Designing a nanobody against archaeal MoaE

The site on the molybdenum cofactor biosynthesis protein MoaE, from a Nitrososphaerales archaeon, poses a mixed chemical problem. Tryptophans on its strands offer broad, flat rings, while lysines, acidic residues and loop backbone lie close by. A binder has to cover the rings without burying the polar groups around them unpaired. The binder here is a 112-residue nanobody (VHH). Every structure and outcome below is computed, and none rests on a binding measurement.

Target sequence, possibly one domain of the protein: MIESGIYDKGRIKIASVISDLLSNLPKDAGALMLFIGVVREVGKGDKKVRKLEIESYDEHANSAIKKISDEIRNKYELSLARIYHFKGSFNVGEPLVLVIVVGKSRKQAYPALQEAIERYKKEPAMWKKEVYIDGSWAWIGD

Starting nanobody sequence: EVQLVESGGGLVQAGGSLRLSCVASGIIVEESVLAWYRQPPGNERDWVATIVGRRTFYADSVKGRFTVSRDNAKNTLYLQMNSLEPEDTATYYCWDTGRKIWGQGTLVTVSS

Computed backbone of the complex, before any changes:
């Protein structure tokens, strides 16, 4: 299974990852939870988004994402934790990130997913630029 | 017209501290993604630190020793450098990520 990290858009096929996961799910797994972040049509200040650009300092972002997924897997005693964040240029509706947690029950999976989402948004060195239909743009920070 | 002007470089002994400034005009520092890079003599520019909103990021080589910050009232980006080592010797540059604009650089020399 592909390691957690940051990847160019198109390198990871989400449907294939999910299919492979379900085919190889541990017998004691009781909960599989997924989060897919997508580009919304309405951005900062209710402006209409034309595209979202995601850049990163790849070495740092990749290392940070791997660290987050490993720590969460250990902390919540999960069978699997994976974070795939994408970079490049994205149209509205395209996926930006896939988070996967697999645990014995939802008791482990819920808090694990929540922590994964909170941390991947803040800890990796990456940044998002919303480009609007009027040609303006803004960085999306906090 | 966008300009980034670095200052505060100089000669400092190992173990010492130095604060670099990057004064911006033509942009609003608070609304920008700004970074520090450094270019050691005869080498390529290496990433040092980035500030995005309230988040800060550091290269492993400087984490715990360097702090990036900004003063919105002065429209200025800072780099506080503590526990300086000879390998920190470089020209330090301010970078506006969105507009792809470099400052002129300020030289930091750390003597042993």
């Amino acid at each position: 299974m592909i390691e957690s990290g940051i990847y160019d858009k198109g390198r990871i096929k989400i449907a294939s990852v999910i299919s492979d996961l379900l085919s190889n799910l541990p017998k004691d797994a009781g909960a599989l939870m997924l989060f897919i972040g997508v580009v919304r049509e309405v951005g900062k200040g209710d402006k209409k988004v034309r595209k979202l650009e995601i850049e990163s300092y790849d070495e740092h972002a990749n290392s940070a994402i791997k660290k987050i997924s490993d720590e969460i897997r250990n902390k919540y005693e999960l069978s699997l934790a994976r974070i795939y964040h994408f970079k490049g240029s994205f149209n509205v509706g395209e996926p930006l990130v896939l988070v996967i947690v697999v645990g014995k029950s939802r008791k482990q999976a819920y808090p694990a997913l929540q922590e994964a989402i909170e941390r991947y948004k803040k800890e990796p060195a990456m940044w998002k630029k919303e480009v609007y239909i009027d040609g303006s743009w803004a960085w999306i920070g906090d | 017209e966008v300009q980034l002007v670095e200052s505060g470089g100089g000669l400092v002994q190992a173990g010492g501290s130095l604060r670099l400034s990057c004064v911006a005009s033509g942009i609003i520092v608070e609304e920008s993604v700004l970074a520090w890079y450094r270019q050691p003599p005869g080498n390529e520019r290496d990433w040092v630190a980035t500030i995005v909103g309230r988040r800060t990021f550091y290269a492993d080589s400087v984490k715990g020793r360097f702090t990036v910050s900004r003063d919105n009232a002065k429209n200025t980006l800072y780099l506080q450098m503590n526990s300086l080592e000879p390998e920190d010797t470089a020209t330090y540059y301010c970078w506006d990520t969105g507009r792809k604009i470099w400052g002129q650089g300020t030289l930091v020399t750390v003597s042993s």

Residues are numbered sequentially along each chain, not by an antibody scheme. In the starting model, the binder's Val33, Thr50, Val52, Thr97 and Arg99 lie against the target's Trp127, Trp137 and Trp139. The binder's Trp47 and Phe57 cover a neighbouring patch made of target Tyr57, His60, Pro124 and Ala125. Binder Arg54 forms a salt bridge with target Asp142, and binder Arg55 hydrogen bonds to the backbone of target Lys121 and Met126. All substitutions are in the binder. Each trial is built on and compared with the parent sequence, meaning the best design up to that point.

Trial 1 is V33Q, in CDR1, where the valine packs against the target's Trp127 and Trp139. If this substitution were made, binding would probably be severely compromised. The variant has no dependable modelled pose, so no new contacts can be described. Glutamine is longer than valine and ends in a polar amide, which plausibly suits a spot against two aromatic rings poorly. The parent sequence stays.

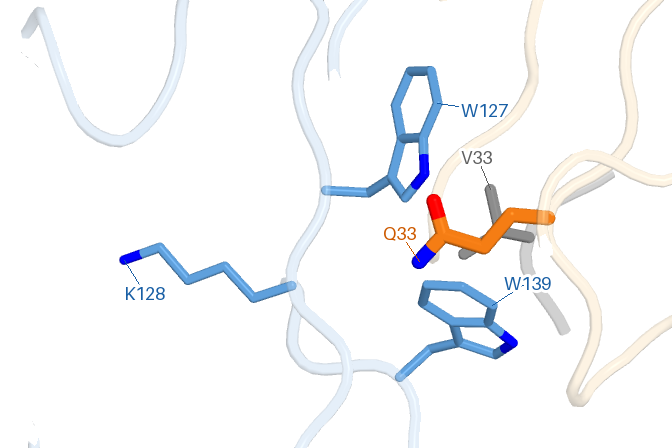
V33Q beside target Trp127, Lys128 and Trp139, with the old side chain in gray, the new one in orange and target residues in blue. The close-ups each come from a single predicted structure, whose polar contacts are dashed; the description keeps to bonds found in a majority of the models.

Trial 2 is T97V, in CDR3, where the threonine also rests on target Trp127 and Trp139. The predicted binding is about unchanged relative to the parent sequence. Valine keeps the contact with Trp139 but not the one with Trp127. The two side chains have nearly the same shape, so the threonine hydroxyl appears to matter little. The substitution is not kept.

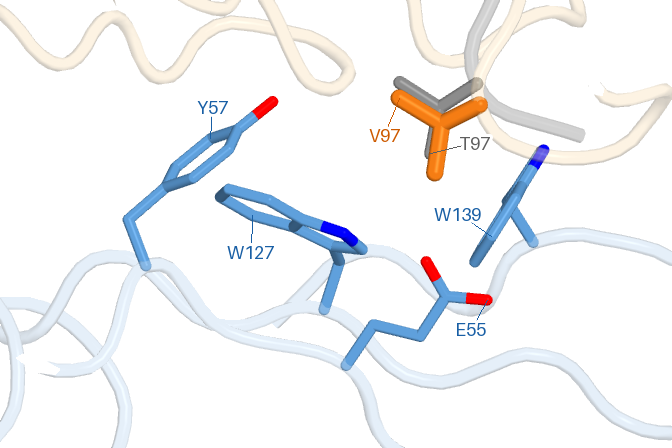
T97V with target Glu55, Tyr57, Trp127 and Trp139.

Trial 3 is E30S, at a CDR1 glutamate with no lasting contact to the target. Under this variant, the interaction is predicted to be essentially unaffected. Serine makes no lasting contact either, so the lost charge probably lies outside the working interface. The parent sequence keeps Glu30.

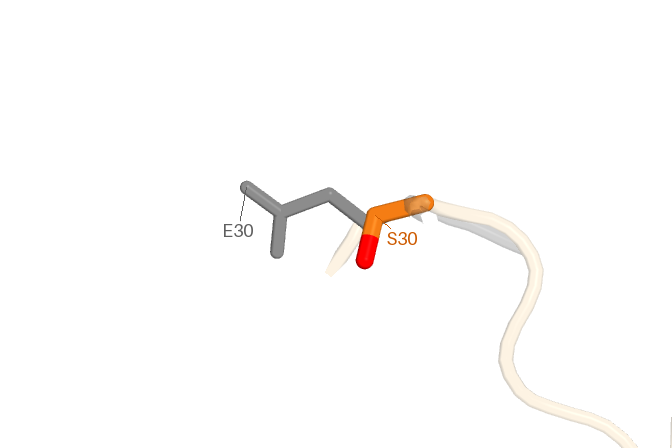
E30S, with no target residue near enough to be drawn.

Trial 4 is V33Q + G53L. Val33 sits on target Trp127 and Trp139, while Gly53, in CDR2, has no steady partner. The pair seems to diminish predicted affinity, and the model cannot place the binder with confidence. The glutamine is the likely culprit, since it is damaging alone in trial 1, and the leucine's own effect is uncertain. Neither is carried forward.

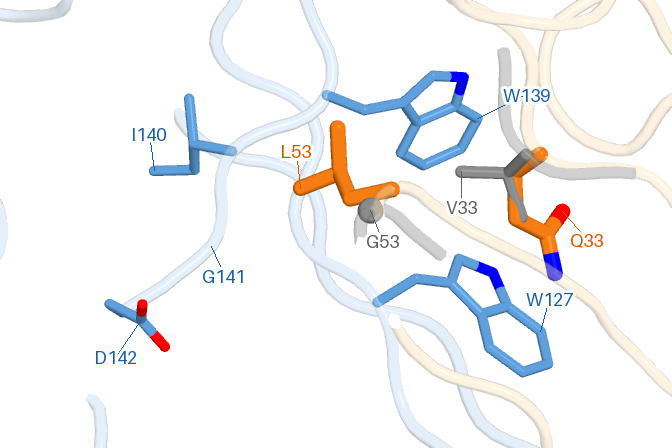
V33Q + G53L with target Trp127, Trp139, Ile140, Gly141 and Asp142.

Trial 5 is S32Q + G53R. Ser32, in CDR1, only grazes target Trp139, and Gly53 makes no regular contact. Together the substitutions are expected to raise affinity for the target. Gln32 still only grazes Trp139, while Arg53 hydrogen bonds to that residue's backbone, despite coming close to the like charge of target Lys44. A long hydrogen bond donor reaching the target's main chain is a plausible source of the gain, though the trial does not separate the two changes. Both enter the parent sequence.

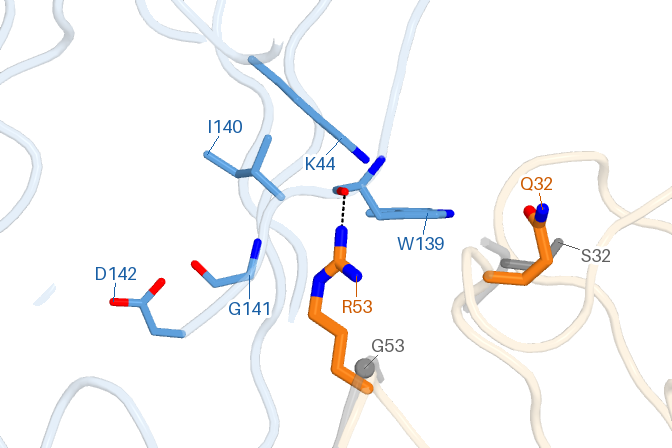
S32Q + G53R with target Lys44, Trp139, Ile140, Gly141 and Asp142.

Trial 6 is V52M + T97L. In the current parent sequence, Val52 of CDR2 packs on target Trp127 and Thr97 on target Trp139. If both substitutions were made, binding would probably be much the same. Each larger side chain now touches both tryptophans, and the backbone of binder Gly98 gains a hydrogen bond to target Lys129, but binder Arg55 loses its bond to the Met126 backbone. The gains and the loss may cancel, and more hydrophobic contact is evidently not sufficient here. The pair is not kept.

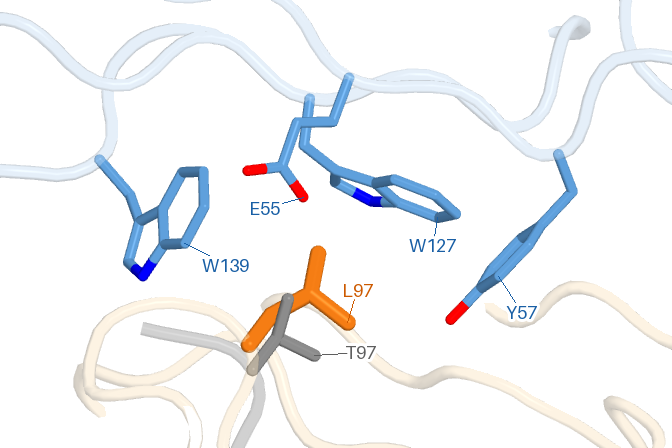
T97L with target Glu55, Tyr57, Trp127 and Trp139.

Trial 7 is Y58F, at a CDR2 tyrosine that only brushes target His60. The prediction is for binding on a par with the parent sequence. Phenylalanine brushes His60 in the same way, and the neighbouring binder Phe57 loses a contact with target Trp127. The tyrosine hydroxyl appears to contribute little, and the parent sequence is unchanged.

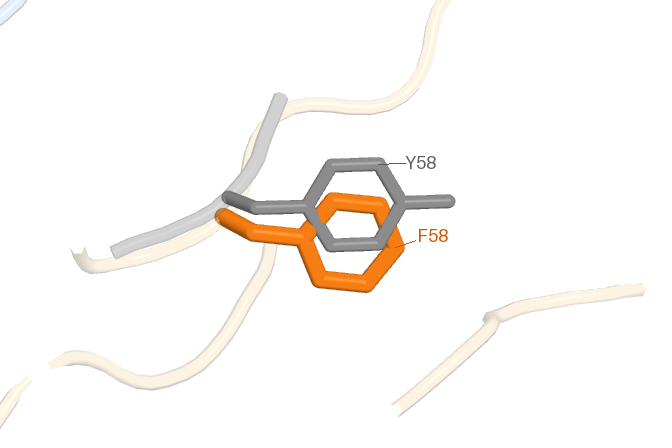
Y58F, with no target residue within drawing range.

Trial 8 is R99P, in CDR3, where the arginine lies against target Trp137. Under this variant, the interaction is predicted to be disfavoured. Proline makes no sustained contact, and binder Arg55 also comes away from target Lys122. Proline probably lacks the reach to cover the indole ring, and its restricted backbone may reshape the loop. Arg99 stays.

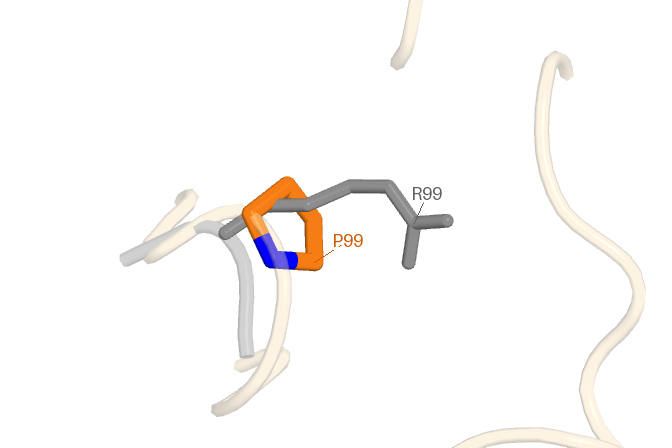
R99P, with the old binder laid onto the new pose and no target residue close enough to be drawn.

Trial 9 is R53T + G98F. Arg53 bonds to the backbone of target Trp139 near target Lys44, and Gly98, in CDR3, lightly touches target Lys129, Trp137 and Trp139. The pair seems to diminish predicted affinity sharply, and no reliable pose emerges. Threonine may be too short to replace the arginine's hydrogen bond, and a phenyl ring may not fit where glycine sits, but the blame cannot be divided from this trial. Both are dropped.

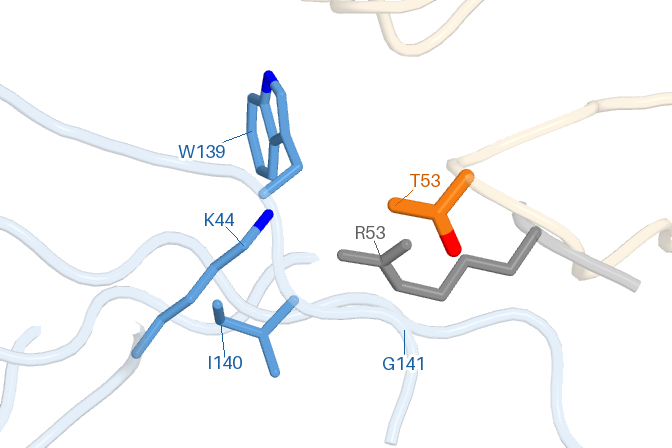
R53T with target Lys44, Trp139, Ile140 and Gly141.

Trial 10 is V33F + R99M. Val33 packs on target Trp127 and Trp139, and Arg99 on target Trp137. These substitutions are expected to lower affinity greatly. The binder's position becomes too uncertain to assign contacts. Phenylalanine may overfill the valine's space, and methionine lacks the flat, charged group that arginine can lay on a ring. Either could be responsible, and neither is kept.

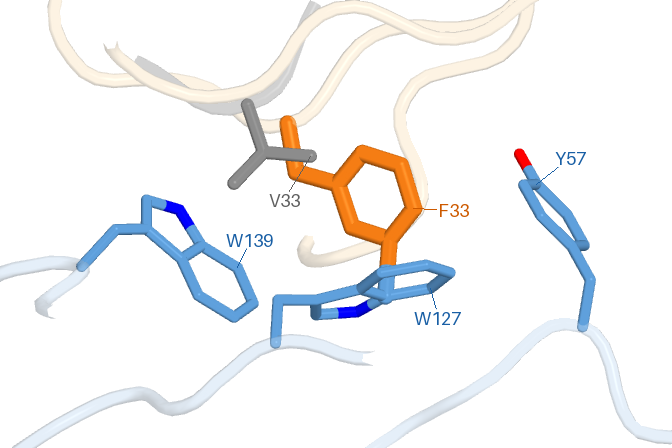
V33F with target Tyr57, Trp127 and Trp139.

Trial 11 is V33G, which removes the side chain that rests on target Trp127 and Trp139. If it were made, binding would probably be compromised. Glycine barely reaches Trp139, and although binder Val52 and Arg53 pick up packing on that ring, they apparently do not make up the loss. Taken with the glutamine and phenylalanine variants, this suggests that position 33 needs a compact nonpolar side chain. Val33 remains.

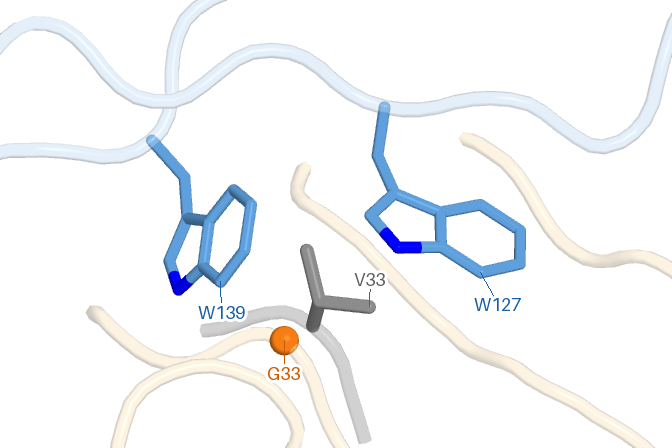
V33G with target Trp127 and Trp139.

Trial 12 is T50I + R99Y. Thr50, in CDR2, packs on target Trp127, and Arg99 on target Trp137. Predicted binding is improved relative to the parent sequence. Ile50 spans target Tyr57 and Trp127, and Tyr99 keeps the Trp137 contact. Elsewhere in the binder, Arg53 gains a hydrogen bond to the backbone of target Gly141, while Arg55 loses its bond to target Met126 and Phe57 leaves target Trp127. Isoleucine plausibly fills the space between two aromatic residues better than threonine, although the tyrosine's share is unresolved. Both join the parent sequence.

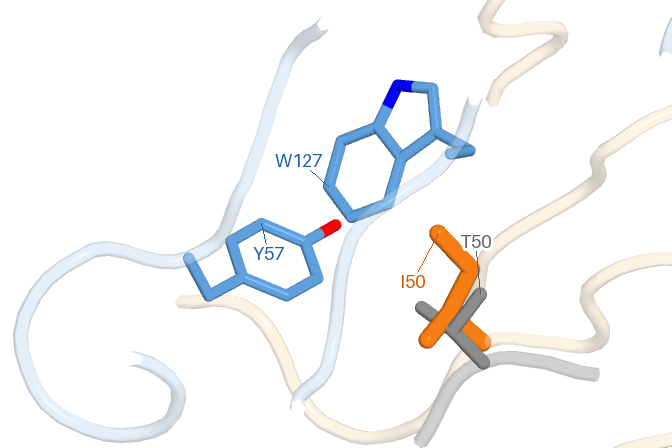
T50I with target Tyr57 and Trp127.

Trial 13 is I50T + R53G, which restores two starting residues. Ile50 touches target Tyr57 and Trp127. Arg53, still near target Lys44, packs on target Trp139 and Ile140 and bonds to the backbone of Trp139 and Gly141. Under this variant, the interaction is predicted to be disfavoured. Thr50 reaches only Trp127 and Gly53 has no stable contact, while binder Arg55 and Phe57 regain the contacts lost in trial 12. Those seem to be worth less than what Ile50 and Arg53 jointly supply, and the parent sequence stands.

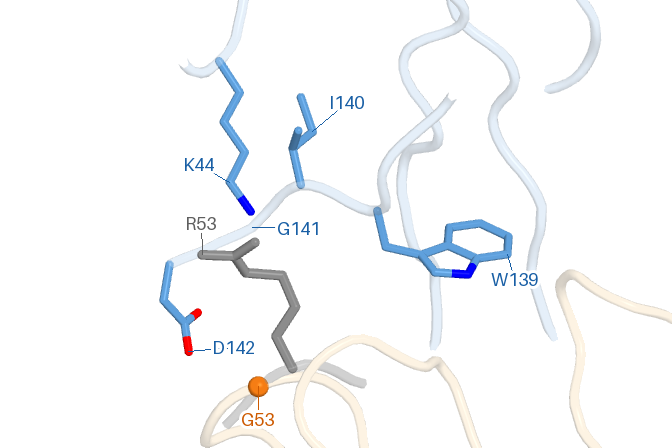
R53G with target Lys44, Trp139, Ile140, Gly141 and Asp142.

Trial 14 is Y58N, at the tyrosine that makes glancing contact with target His60. It seems to enhance predicted affinity. Asparagine touches His60 just as lightly, so the contacts do not explain the gain. Asn58 is carried into the parent sequence.

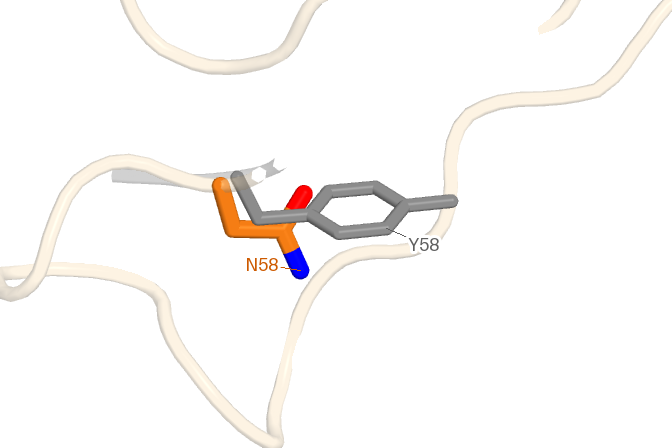
Y58N, with no target residue close enough to appear.

Trial 15 is Y99R, which returns arginine to the position where tyrosine packs on target Trp137. This substitution is expected to raise affinity. Arg99 packs on the same ring, binder Arg55 gains contact with target Asp142, and binder Gln32 loses a hydrogen bond that it makes to target Trp139 in the parent sequence. Both residues can cover an indole, but arginine may add a cation–π attraction. The result also suggests that T50I drives the gain in trial 12, though that substitution is not tested alone. Arg99 is kept.

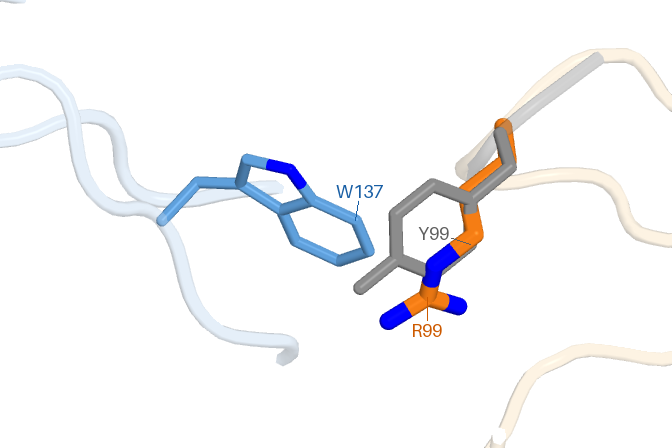
Y99R with target Trp137.

Trial 16 is G98Y, at the glycine whose backbone hydrogen bonds to target Lys129. If this substitution were made, binding would probably be heavily compromised. Tyrosine packs on target Lys129, Trp137 and Trp139, but the backbone bond is gone, binder Thr97 loses Trp139 and binder Arg99 loses Trp137. The ring appears to displace its neighbours from the surface, which would also fit the G98F pair in trial 9. Gly98 stays.

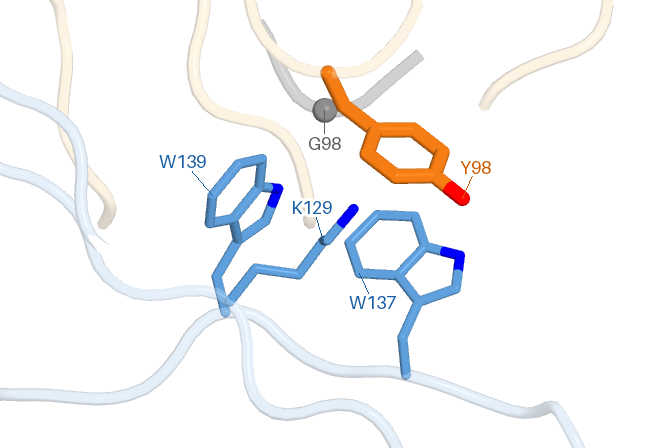
G98Y with target Lys129, Trp137 and Trp139.

The best design overall is the one from trial 15, which differs from the start by S32Q + T50I + G53R + Y58N. It is predicted to bind far better than the starting nanobody, and its interface is modelled with confidence.

Final nanobody sequence: EVQLVESGGGLVQAGGSLRLSCVASGIIVEEQVLAWYRQPPGNERDWVAIIVRRRTFNADSVKGRFTVSRDNAKNTLYLQMNSLEPEDTATYYCWDTGRKIWGQGTLVTVSS

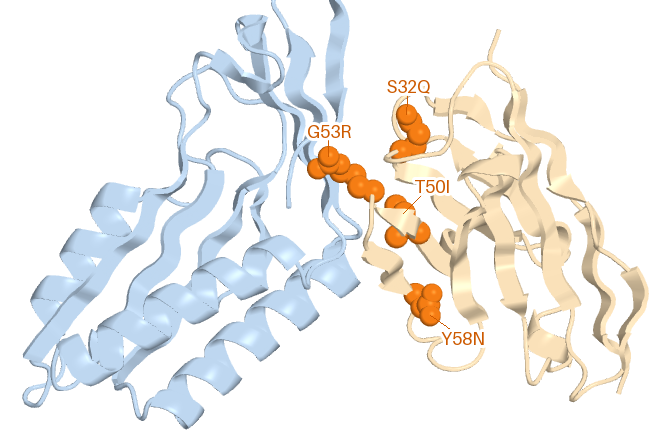
The whole final complex, with the target in pale blue, the binder in pale orange and the side chains that differ from the start as orange spheres.

The predictions favour a binder that covers the target's Trp127 and Trp139 with modestly sized, mostly aliphatic side chains. Valine is preferred at binder position 33, and isoleucine at 50 extends the cover to target Tyr57. Val52 and Thr97 complete this patch and tolerate the nonpolar replacements tried, without benefit. Target Trp137 calls for a long side chain with a flat end at position 99, with arginine ahead of tyrosine. Position 98 is best left as glycine, its backbone bonded to target Lys129.

Around this core, the models favour arginine at binder position 53, lying along target Trp139 and Ile140 and bonding to the Gly141 backbone even with Lys44 nearby. Asparagine is preferred at 58 for reasons that remain unclear. The final model also has binder Tyr37 and Trp47 on target Tyr57, binder Phe57 on target His60 and residues 123 to 125, binder Arg55 at target Lys122 and Asp142, and binder Lys100 in a salt bridge with target Glu55, though no trial varies these positions. The changes to avoid are glutamine, glycine and probably large rings at 33, aromatic bulk at 98, and proline at 99.